Scientist: The target is a toxin from Jannaschia aquimarina, possibly just one domain of it. The site is a mostly helical surface beside a strand, and the binder is a nanobody, numbered sequentially.

Target: MGERWTLTQRAEGDLADIWRFGVRKWSIEQADRYQDAILDVLDMLGRHPGIAPRRDHLLPGLRAFPHASHVIFYRATDPDRGGIEILRIGHGRQDWSALIR

Starting binder: QVQLVESGGGLVQAEGSLRLSCLVSGDAVNFFSQGWYRQAPGKQREFVARIFSDGDAFYADSVRGRFTISKDNSKKTLYLQMGSLQPEDTAVYYCRLIGPSSYWGQGTQVTVSS

Co-folded model of the target and the binder:
Amino acid sequence: MGERWTLTQRAEGDLADIWRFGVRKWSIEQADRYQDAILDVLDMLGRHPGIAPRRDHLLPGLRAFPHASHVIFYRATDPDRGGIEILRIGHGRQDWSALIR
Amino acid sequence: QVQLVESGGGLVQAEGSLRLSCLVSGDAVNFFSQGWYRQAPGKQREFVARIFSDGDAFYADSVRGRFTISKDNSKKTLYLQMGSLQPEDTAVYYCRLIGPSSYWGQGTQVTVSS
């Protein structure tokens, strides 16, 4: 039985970069708290894959969920079981089309 | 199930060295980084070091330059090489897998005497 969510290699890099930026900008403790908050959101999205609006014009089945200054891009992997794949985690002001490519 | 088993703790004199190990055993699990935390008596658990899948590592200011985190993926083992140990490094050290589920080890005691 897999986890409710998985990260693509690019999404893993995004999450790591967010943490590294948080360490430089704030502190390790605050970066850890922000990361843990993101992980909680990923858990919630895995339980409720349909909660975010579809963005099919960017990629078929894509959904985007905003969290703080970031946006989580994901797709359902098993609509019957609630699993999702996290494709990217980008800044809300980034070009979404370029991020998804 | 997944288990994280720490080892390598013990009693050591100030300025001494220890190497902690954390073996990941059991079912395969998804994680994207690993880290060490510690908790001294009467204090909250605090971050020590983290390593990412690409090998990049980060350290708390209190241990930077003295501790080195590393991993051996073939042995499913995370390491913390601790040098120049001081009495304030005395704590229970925990390893952590960071991913869809949070996995923590049971902890290993490190005691640094003056």
């Amino acid at each position: 039985m897999g986890e409710r969510w998985t990260l693509t290699q690019r999404a893993e890099g995004d999450l790591a970069d967010i943490w590294r930026f948080g360490v430089r900008k704030w502190s390790i403790e605050q970066a850890d708290r922000y990361q843990d908050a993101i992980l909680d959101v990923l858990d919630m999205l895995g339980r409720h894959p349909g909660i975010a609006p579809r963005r099919d014009h960017l990629l078929p089945g894509l959904r985007a969920f905003p969290h703080a200054s970031h946006v989580i891009f994901y797709r359902a992997t098993d609509p019957d079981r609630g699993g999702i794949e996290i494709l990217r985690i980008g800044h809300g002001r980034q070009d979404w089309s370029a991020l998804i490519r | 199930q997944v288990q994280l088993v720490e080892s390598g703790g013990g009693l050591v004199q100030a300025e001494g060295s220890l190497r902690l190990s954390c073996l990941v055993s059991g079912d395969a699990v998804n994680f994207f980084s690993q880290g060490w935390y510690r908790q001294a008596p009467g204090k909250q658990r605090e971050f020590v070091a983290r390593i990412f899948s690409d090998g990049d590592a980060f350290y708390a200011d209190s241990v930077r330059g003295r501790f080195t985190i590393s991993k051996d993926n073939s042995k499913k083992t995370l390491y913390l090489q601790m040098g120049s140990l001081q009495p304030e490094d005395t704590a229970v050290y925990y390893c952590r897998l960071i991913g869809p589920s949070s996995y923590w080890g049971q902890g290993t005691q490190v005691t640094v005497s003056s």

Colleague: The complexes are models, so every binding outcome is a prediction. Edited residues are the binder's, and those they touch are the target's.

Scientist: The first candidate changes proline 100 to isoleucine and serine 101 to aspartate in CDR3. Pro100 rests against Glu3 and Trp5, and Ser101 grazes Glu3. Would it outcompete the starting design?

Colleague: Plausibly not; they look evenly matched. Ile100 keeps proline's partners and Asp101 finds none. The starting design remains the incumbent.

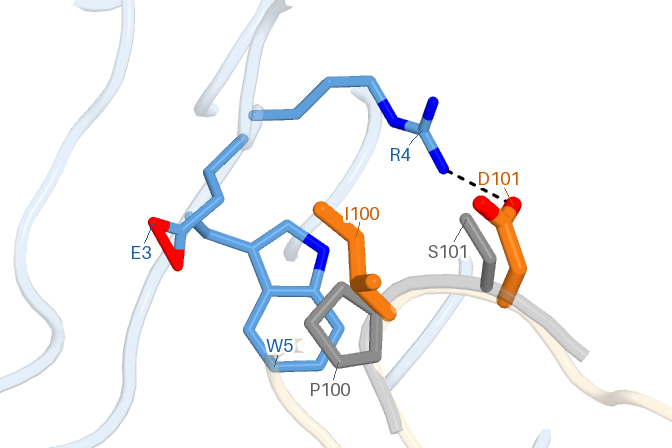
Proline 100 to isoleucine and serine 101 to aspartate near Glu3 and Trp5, with old side chains gray, new ones orange and target residues blue. Dashes in these pictures mark polar contacts in a single prediction; only those that persist from model to model count as bonds in the text.

Scientist: Take phenylalanine 32 to tyrosine, phenylalanine 52 to tryptophan, phenylalanine 58 to leucine and arginine 96 to glycine. Phe32 in CDR1 contacts Leu7, Glu12, Leu15 and Leu39. In CDR2, Phe52 contacts Ala16 and Trp19, and Phe58 contacts Trp19 and Arg20. Arg96 in CDR3 forms a salt bridge with Asp36. Is binding compromised?

Colleague: Yes, severely, by prediction. No reliable pose emerges, and no single edit can be blamed.

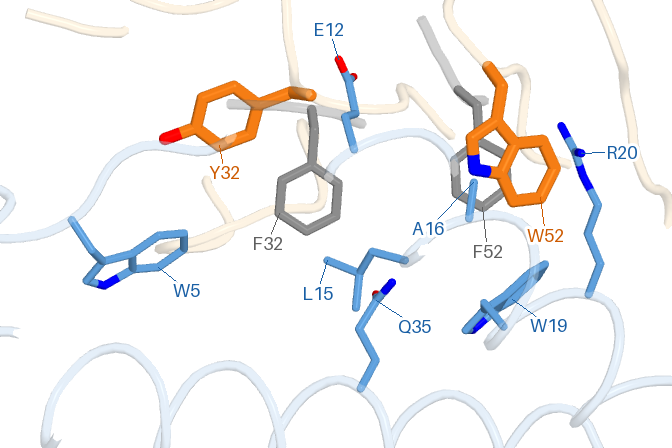
Phenylalanine 32 to tyrosine and phenylalanine 52 to tryptophan near Glu12, Leu15 and Trp19.

Scientist: What do arginine 50 to tyrosine, phenylalanine 58 to glutamate, tyrosine 59 to methionine and tyrosine 103 to histidine do to the complex's strength? Arg50 lies against Trp19 and hydrogen-bonds to Gln35, Tyr59 brushes Ile28, and Tyr103 has no stable partner.

Colleague: They are predicted to weaken it greatly, leaving the pose uncertain. Disturbing the packing around Trp19 may be responsible.

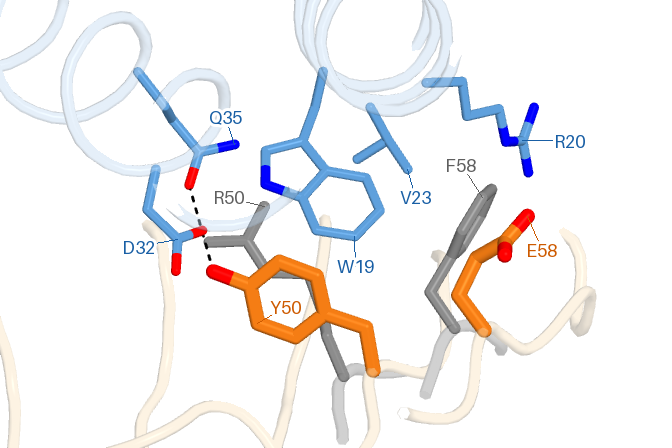
Arginine 50 to tyrosine and phenylalanine 58 to glutamate near Trp19, Arg20 and Gln35.

Scientist: Is binding lower or higher after phenylalanine 32 to arginine, arginine 50 to proline, aspartate 54 to serine and proline 100 to leucine? Asp54 pairs with Arg20.

Colleague: Much lower, as modelled, with no convincing placement. Proline could distort the binder's strand, and serine cannot form a salt bridge.

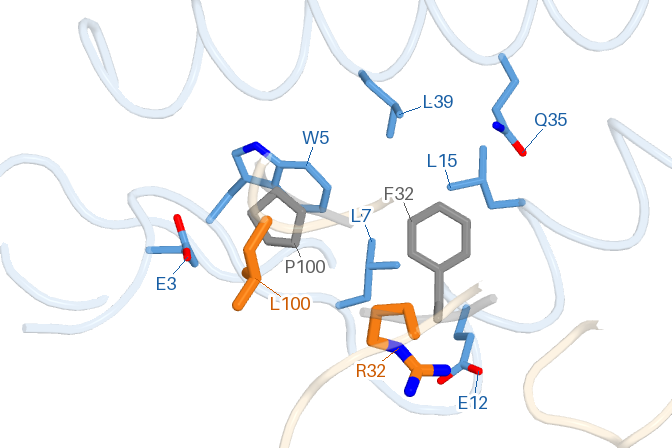
Phenylalanine 32 to arginine and proline 100 to leucine, laid onto the earlier pose near Trp5, Leu7 and Glu12.

Scientist: Consider aspartate 54 to glutamine, aspartate 56 to alanine, proline 100 to isoleucine and tyrosine 103 to lysine. Both aspartates bridge to Arg20. Does this candidate bind less or more avidly?

Colleague: Less avidly, the prediction says. Gln54 and Lys103 hold nothing, Ala56 only skims Arg20, and Ile100 keeps just Trp5. Losing the charge pairing is the likeliest cause.

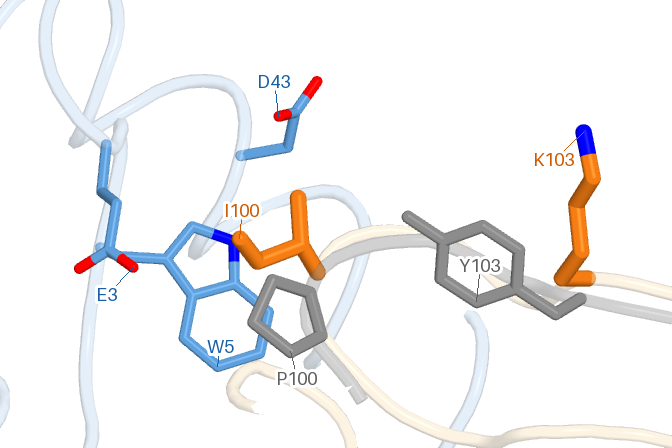
Proline 100 to isoleucine and tyrosine 103 to lysine near Glu3, Trp5 and Asp43.

Scientist: Does affinity improve with arginine 50 to lysine, isoleucine 98 to valine, proline 100 to arginine and serine 101 to alanine? Ile98 lightly touches Gln35 and Leu39.

Colleague: No, predicted affinity is steady, so the incumbent stays. Lys50 keeps arginine's contacts and adds a salt bridge to Asp32, and Arg100 meets Glu3 and Thr6, but the binder's Ser53 loses its hydrogen bond to Glu12. The changes may cancel.

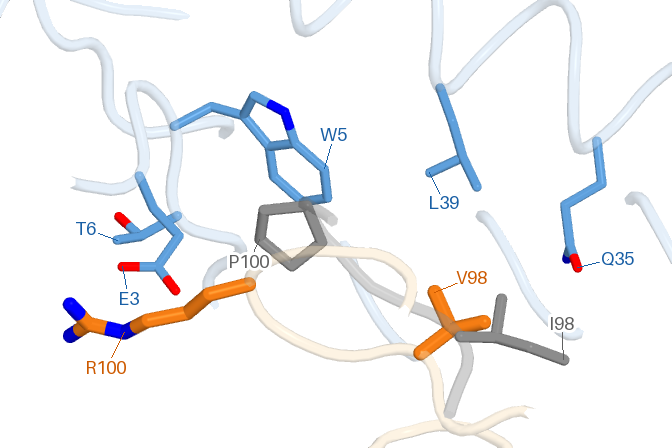
Proline 100 to arginine and isoleucine 98 to valine near Glu3, Thr6 and Leu39.

Scientist: Would serine 101 to glycine alone, at that light contact with Glu3, outcompete the incumbent?

Colleague: Yes, plausibly it would, and it becomes the incumbent. Gly101 only grazes Glu3 and Trp5, but the binder's Ile98 now packs against Leu39 and its framework Tyr37 against Asp32, while some other contacts go. Glycine's flexibility may let the loop settle better.

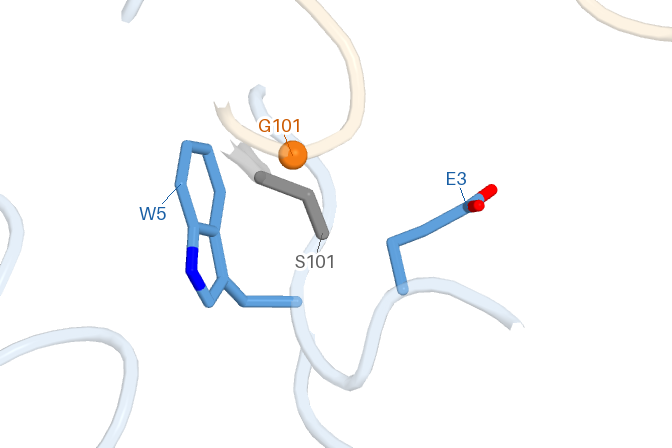
Serine 101 to glycine near Glu3 and Trp5, with the old binder laid onto the new pose.

Scientist: Do phenylalanine 52 to valine and serine 102 to threonine compromise binding? Phe52 now spans Ala16, Trp19 and Arg20, and Ser102 brushes Trp5 and Leu39.

Colleague: Yes, they are expected to. Val52 scarcely reaches Arg20, and Thr102 has no lasting contact. Valine is probably too small to cover that helical surface.

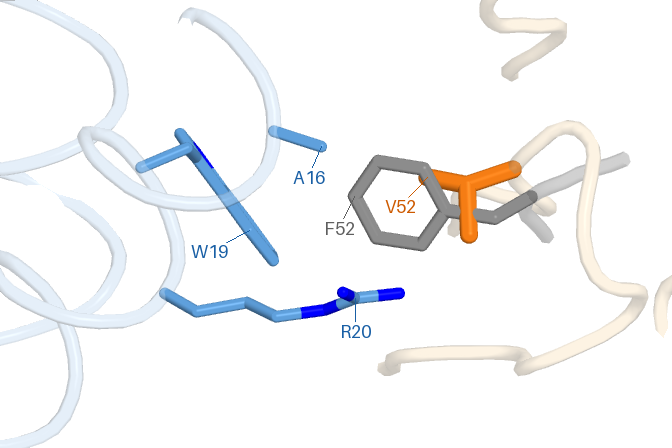
Phenylalanine 52 to valine near Ala16, Trp19 and Arg20.

Scientist: What about the complex's strength with phenylalanine 52 to tyrosine, aspartate 56 to proline, phenylalanine 58 to isoleucine and serine 102 to glycine? The first three all touch Arg20.

Colleague: It falls sharply in the prediction, with no dependable pose. Reworking so much around Arg20 may be the cause.

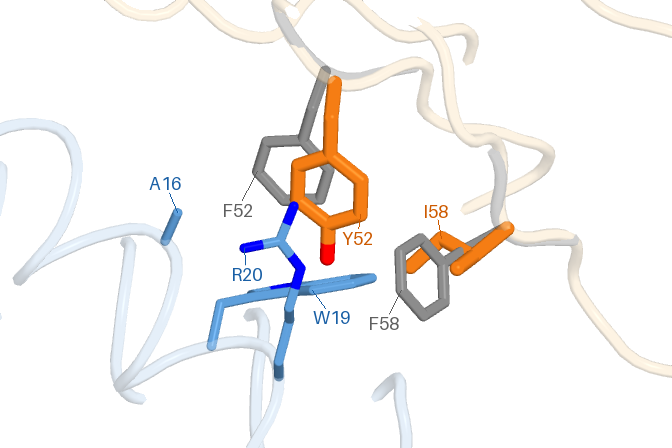
Phenylalanine 52 to tyrosine and phenylalanine 58 to isoleucine, laid onto the earlier pose near Trp19 and Arg20.

Scientist: Is binding lower or higher after arginine 96 to glycine alone, at the salt bridge to Asp36?

Colleague: Far lower, by prediction. Gly96 touches nothing steadily, and the binder's Tyr37 and Ile98 lose their packing. Its Arg50 gains a bridge to Asp32, apparently no substitute. This isolates Arg96 as a likely anchor.

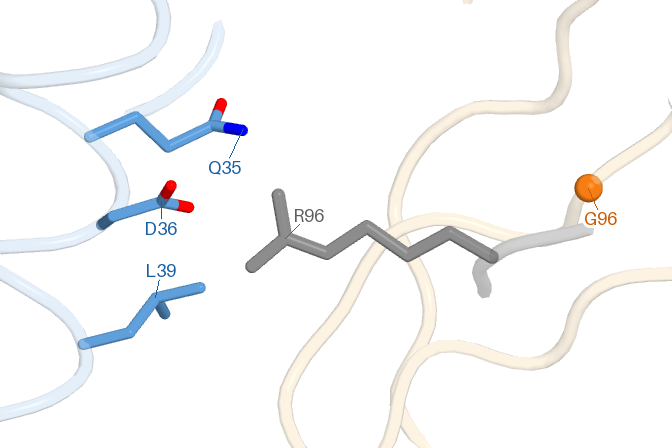
Arginine 96 to glycine near Gln35, Asp36 and Leu39.

Scientist: With arginine 50 to histidine and arginine 96 to histidine, where the arginines bond to Gln35 and Asp36, does it bind less or more avidly?

Colleague: Far less avidly, as computed, and the pose is unresolved. Histidine is shorter and mostly neutral, so it probably replaces neither reach nor charge.

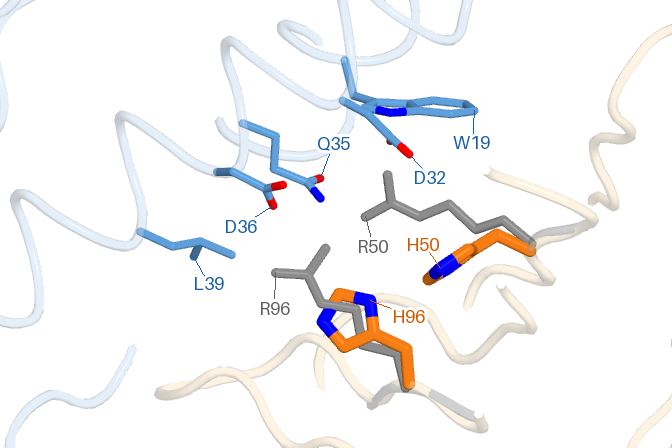
Arginine 50 to histidine and arginine 96 to histidine, laid onto the earlier pose near Trp19, Gln35 and Asp36.

Scientist: Do serine 33 to asparagine and phenylalanine 58 to tyrosine improve affinity? Ser33 has no stable partner, and Phe58 lies against Trp19 and Arg20.

Colleague: Yes, predicted affinity improves, and both edits carry forward. Tyr58 keeps those contacts and extends to Val23, Asn33 brushes Ala16 and Gln35, and the binder's Pro100 gains a backbone hydrogen bond with Leu7. Wider coverage may help, though neither edit is isolated.

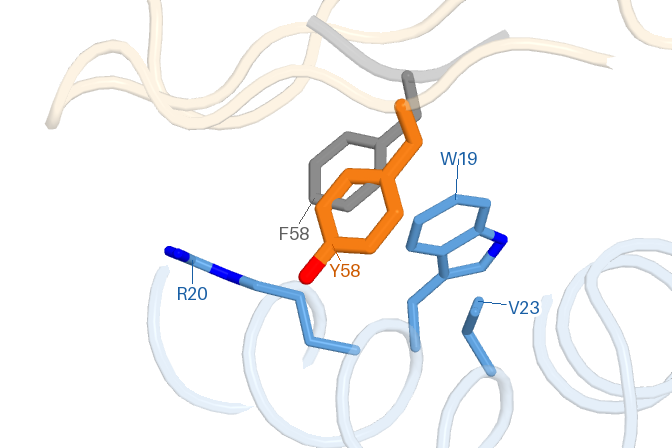
Phenylalanine 58 to tyrosine near Trp19, Arg20 and Val23.

Scientist: Take valine 29 to isoleucine, phenylalanine 32 to lysine, phenylalanine 52 to leucine and aspartate 56 to glutamate. Val29 is off the interface, and Phe32 now contacts Gln9 and Glu12. Would this candidate outcompete the incumbent?

Colleague: No, plausibly it would lose. Glu56 keeps the Arg20 bridge, but Lys32 holds only Glu12 and Leu52 misses Ala16. The pose shifts and the backbone bond to Leu7 disappears, perhaps because leucine fills less space.

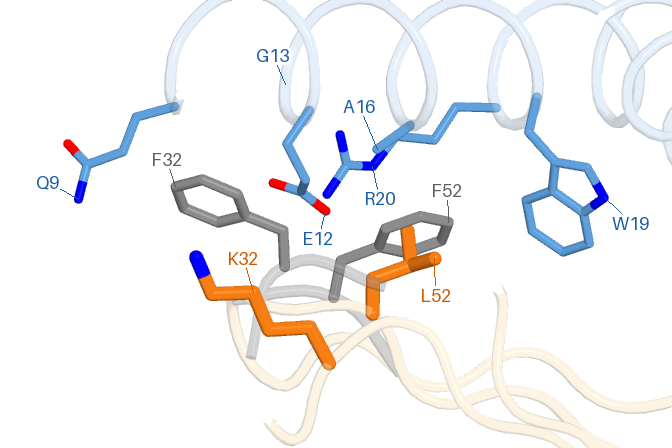
Phenylalanine 52 to leucine and phenylalanine 32 to lysine near Glu12, Ala16 and Trp19.

Scientist: Do tyrosine 58 to tryptophan, tyrosine 59 to phenylalanine, glycine 101 to leucine and serine 102 to leucine compromise binding? Tyr58 covers Trp19, Arg20 and Val23, and Ser102 now rests on Trp5.

Colleague: Yes, heavily, in the model. Trp58 additionally reaches Arg24, but neither leucine holds the target, and the binder shifts, losing the Leu7 bond. Bulk may suit this end of CDR3 poorly.

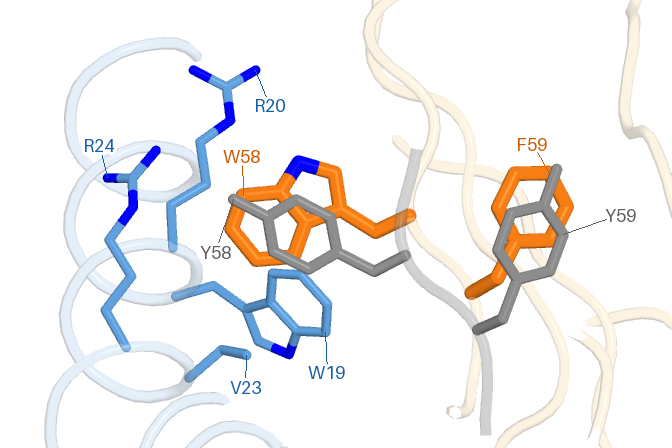
Tyrosine 58 to tryptophan and tyrosine 59 to phenylalanine near Trp19, Val23 and Arg24.

Scientist: What do just phenylalanine 52 to leucine and aspartate 56 to glutamate, both touching Arg20, do to the complex?

Colleague: They are predicted to weaken it. Leu52 retains only Trp19, and the pose moves. Glu56 still bridges to Arg20, so the missing ring is the stronger suspect.

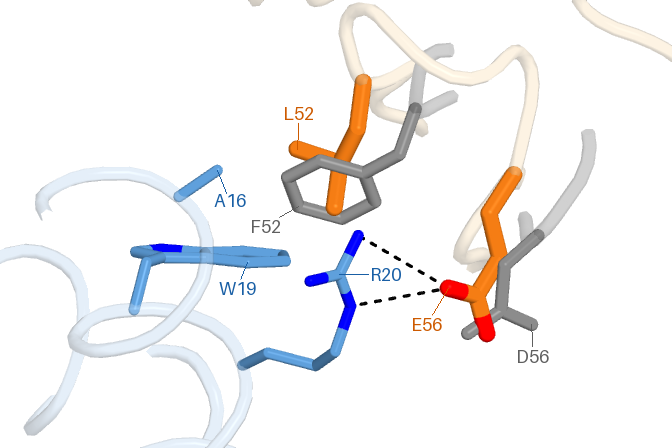
Phenylalanine 52 to leucine and aspartate 56 to glutamate near Ala16, Trp19 and Arg20.

Scientist: Is binding lower or higher after arginine 96 to serine and serine 102 to alanine, which contact Asp36 and Trp5 respectively?

Colleague: Much lower, as predicted. Both contacts vanish, the binder shifts, and its Arg50 releases Gln35. That fits the earlier cost of removing Arg96.

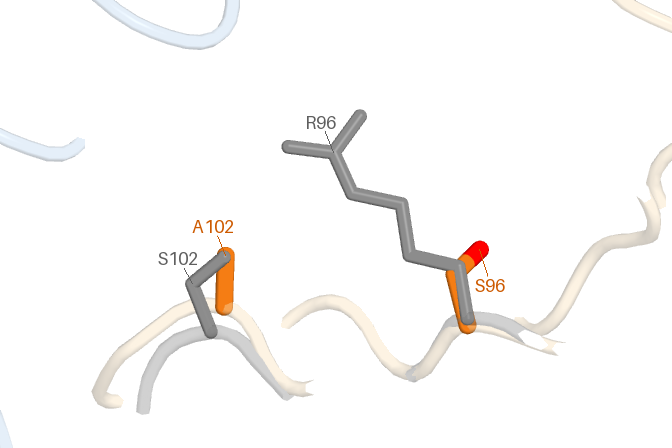
Serine 102 to alanine and arginine 96 to serine, with the old binder laid onto the new pose.

Scientist: Consider phenylalanine 31 to tyrosine, phenylalanine 32 to lysine, aspartate 56 to glutamate and serine 102 to aspartate. Phe31 has no steady contact, while the others touch Gln9 and Glu12, Arg20, and Trp5 respectively. Less or more avid?

Colleague: More avid, by prediction, making it the incumbent. Tyr31 grazes Glu12, and Lys32 keeps both partners and adds a backbone hydrogen bond to Glu12. Glu56 holds Arg20, Asp102 contacts Trp5 and Leu39, and the Leu7 bond passes to the binder's Gly99. No edit earns sole credit, but Lys32 and Glu56 succeeding here further implicates Leu52 in the earlier losses.

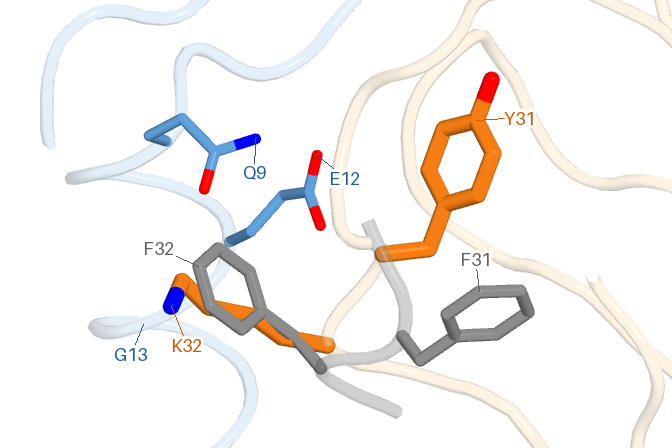
Phenylalanine 32 to lysine and phenylalanine 31 to tyrosine near Gln9, Glu12 and Gly13.

Scientist: Which design is best overall?

Colleague: That one, predicted to bind far better than the start, with a confidently modelled interface: QVQLVESGGGLVQAEGSLRLSCLVSGDAVNYKNQGWYRQAPGKQREFVARIFSDGEAYYADSVRGRFTISKDNSKKTLYLQMGSLQPEDTAVYYCRLIGPGDYWGQGTQVTVSS

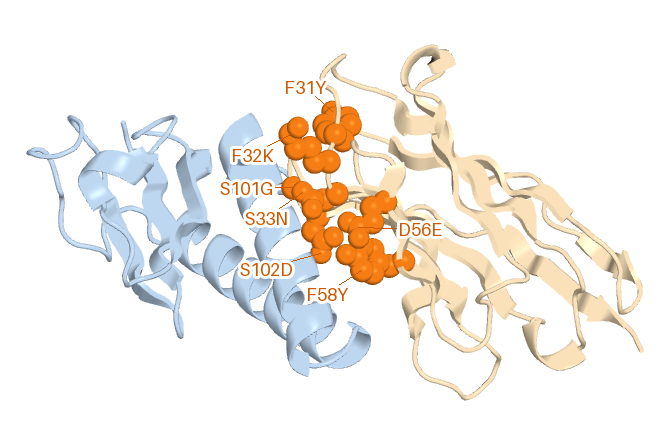
The final complex, with the target pale blue, the binder pale orange and side chains that differ from the start as orange spheres.

Scientist: What does this target want from a binder?

Colleague: The predictions most clearly favor arginine at binder position 96, facing the target's Asp36. They also favor acidic side chains at 54 and 56 for Arg20, and phenylalanine at 52 and tyrosine at 58 around Trp19, which the framework's Phe47 also contacts. Position 50 suits a long, positive side chain reaching Trp19 and Gln35.

The binder's Lys32 and Asn33 hold Glu12, and its Tyr37 holds Asp32. In CDR3, glycine is favored at 101, with Ile98 and Asp102 against Trp5 and Leu39 and a backbone bond to Leu7, while position 100 appears tolerant. The predictions argue against replacing Arg96 and, less firmly because those edits come in groups, against neutralizing 54 and 56, shrinking 52 or putting bulky side chains at 101 and 102.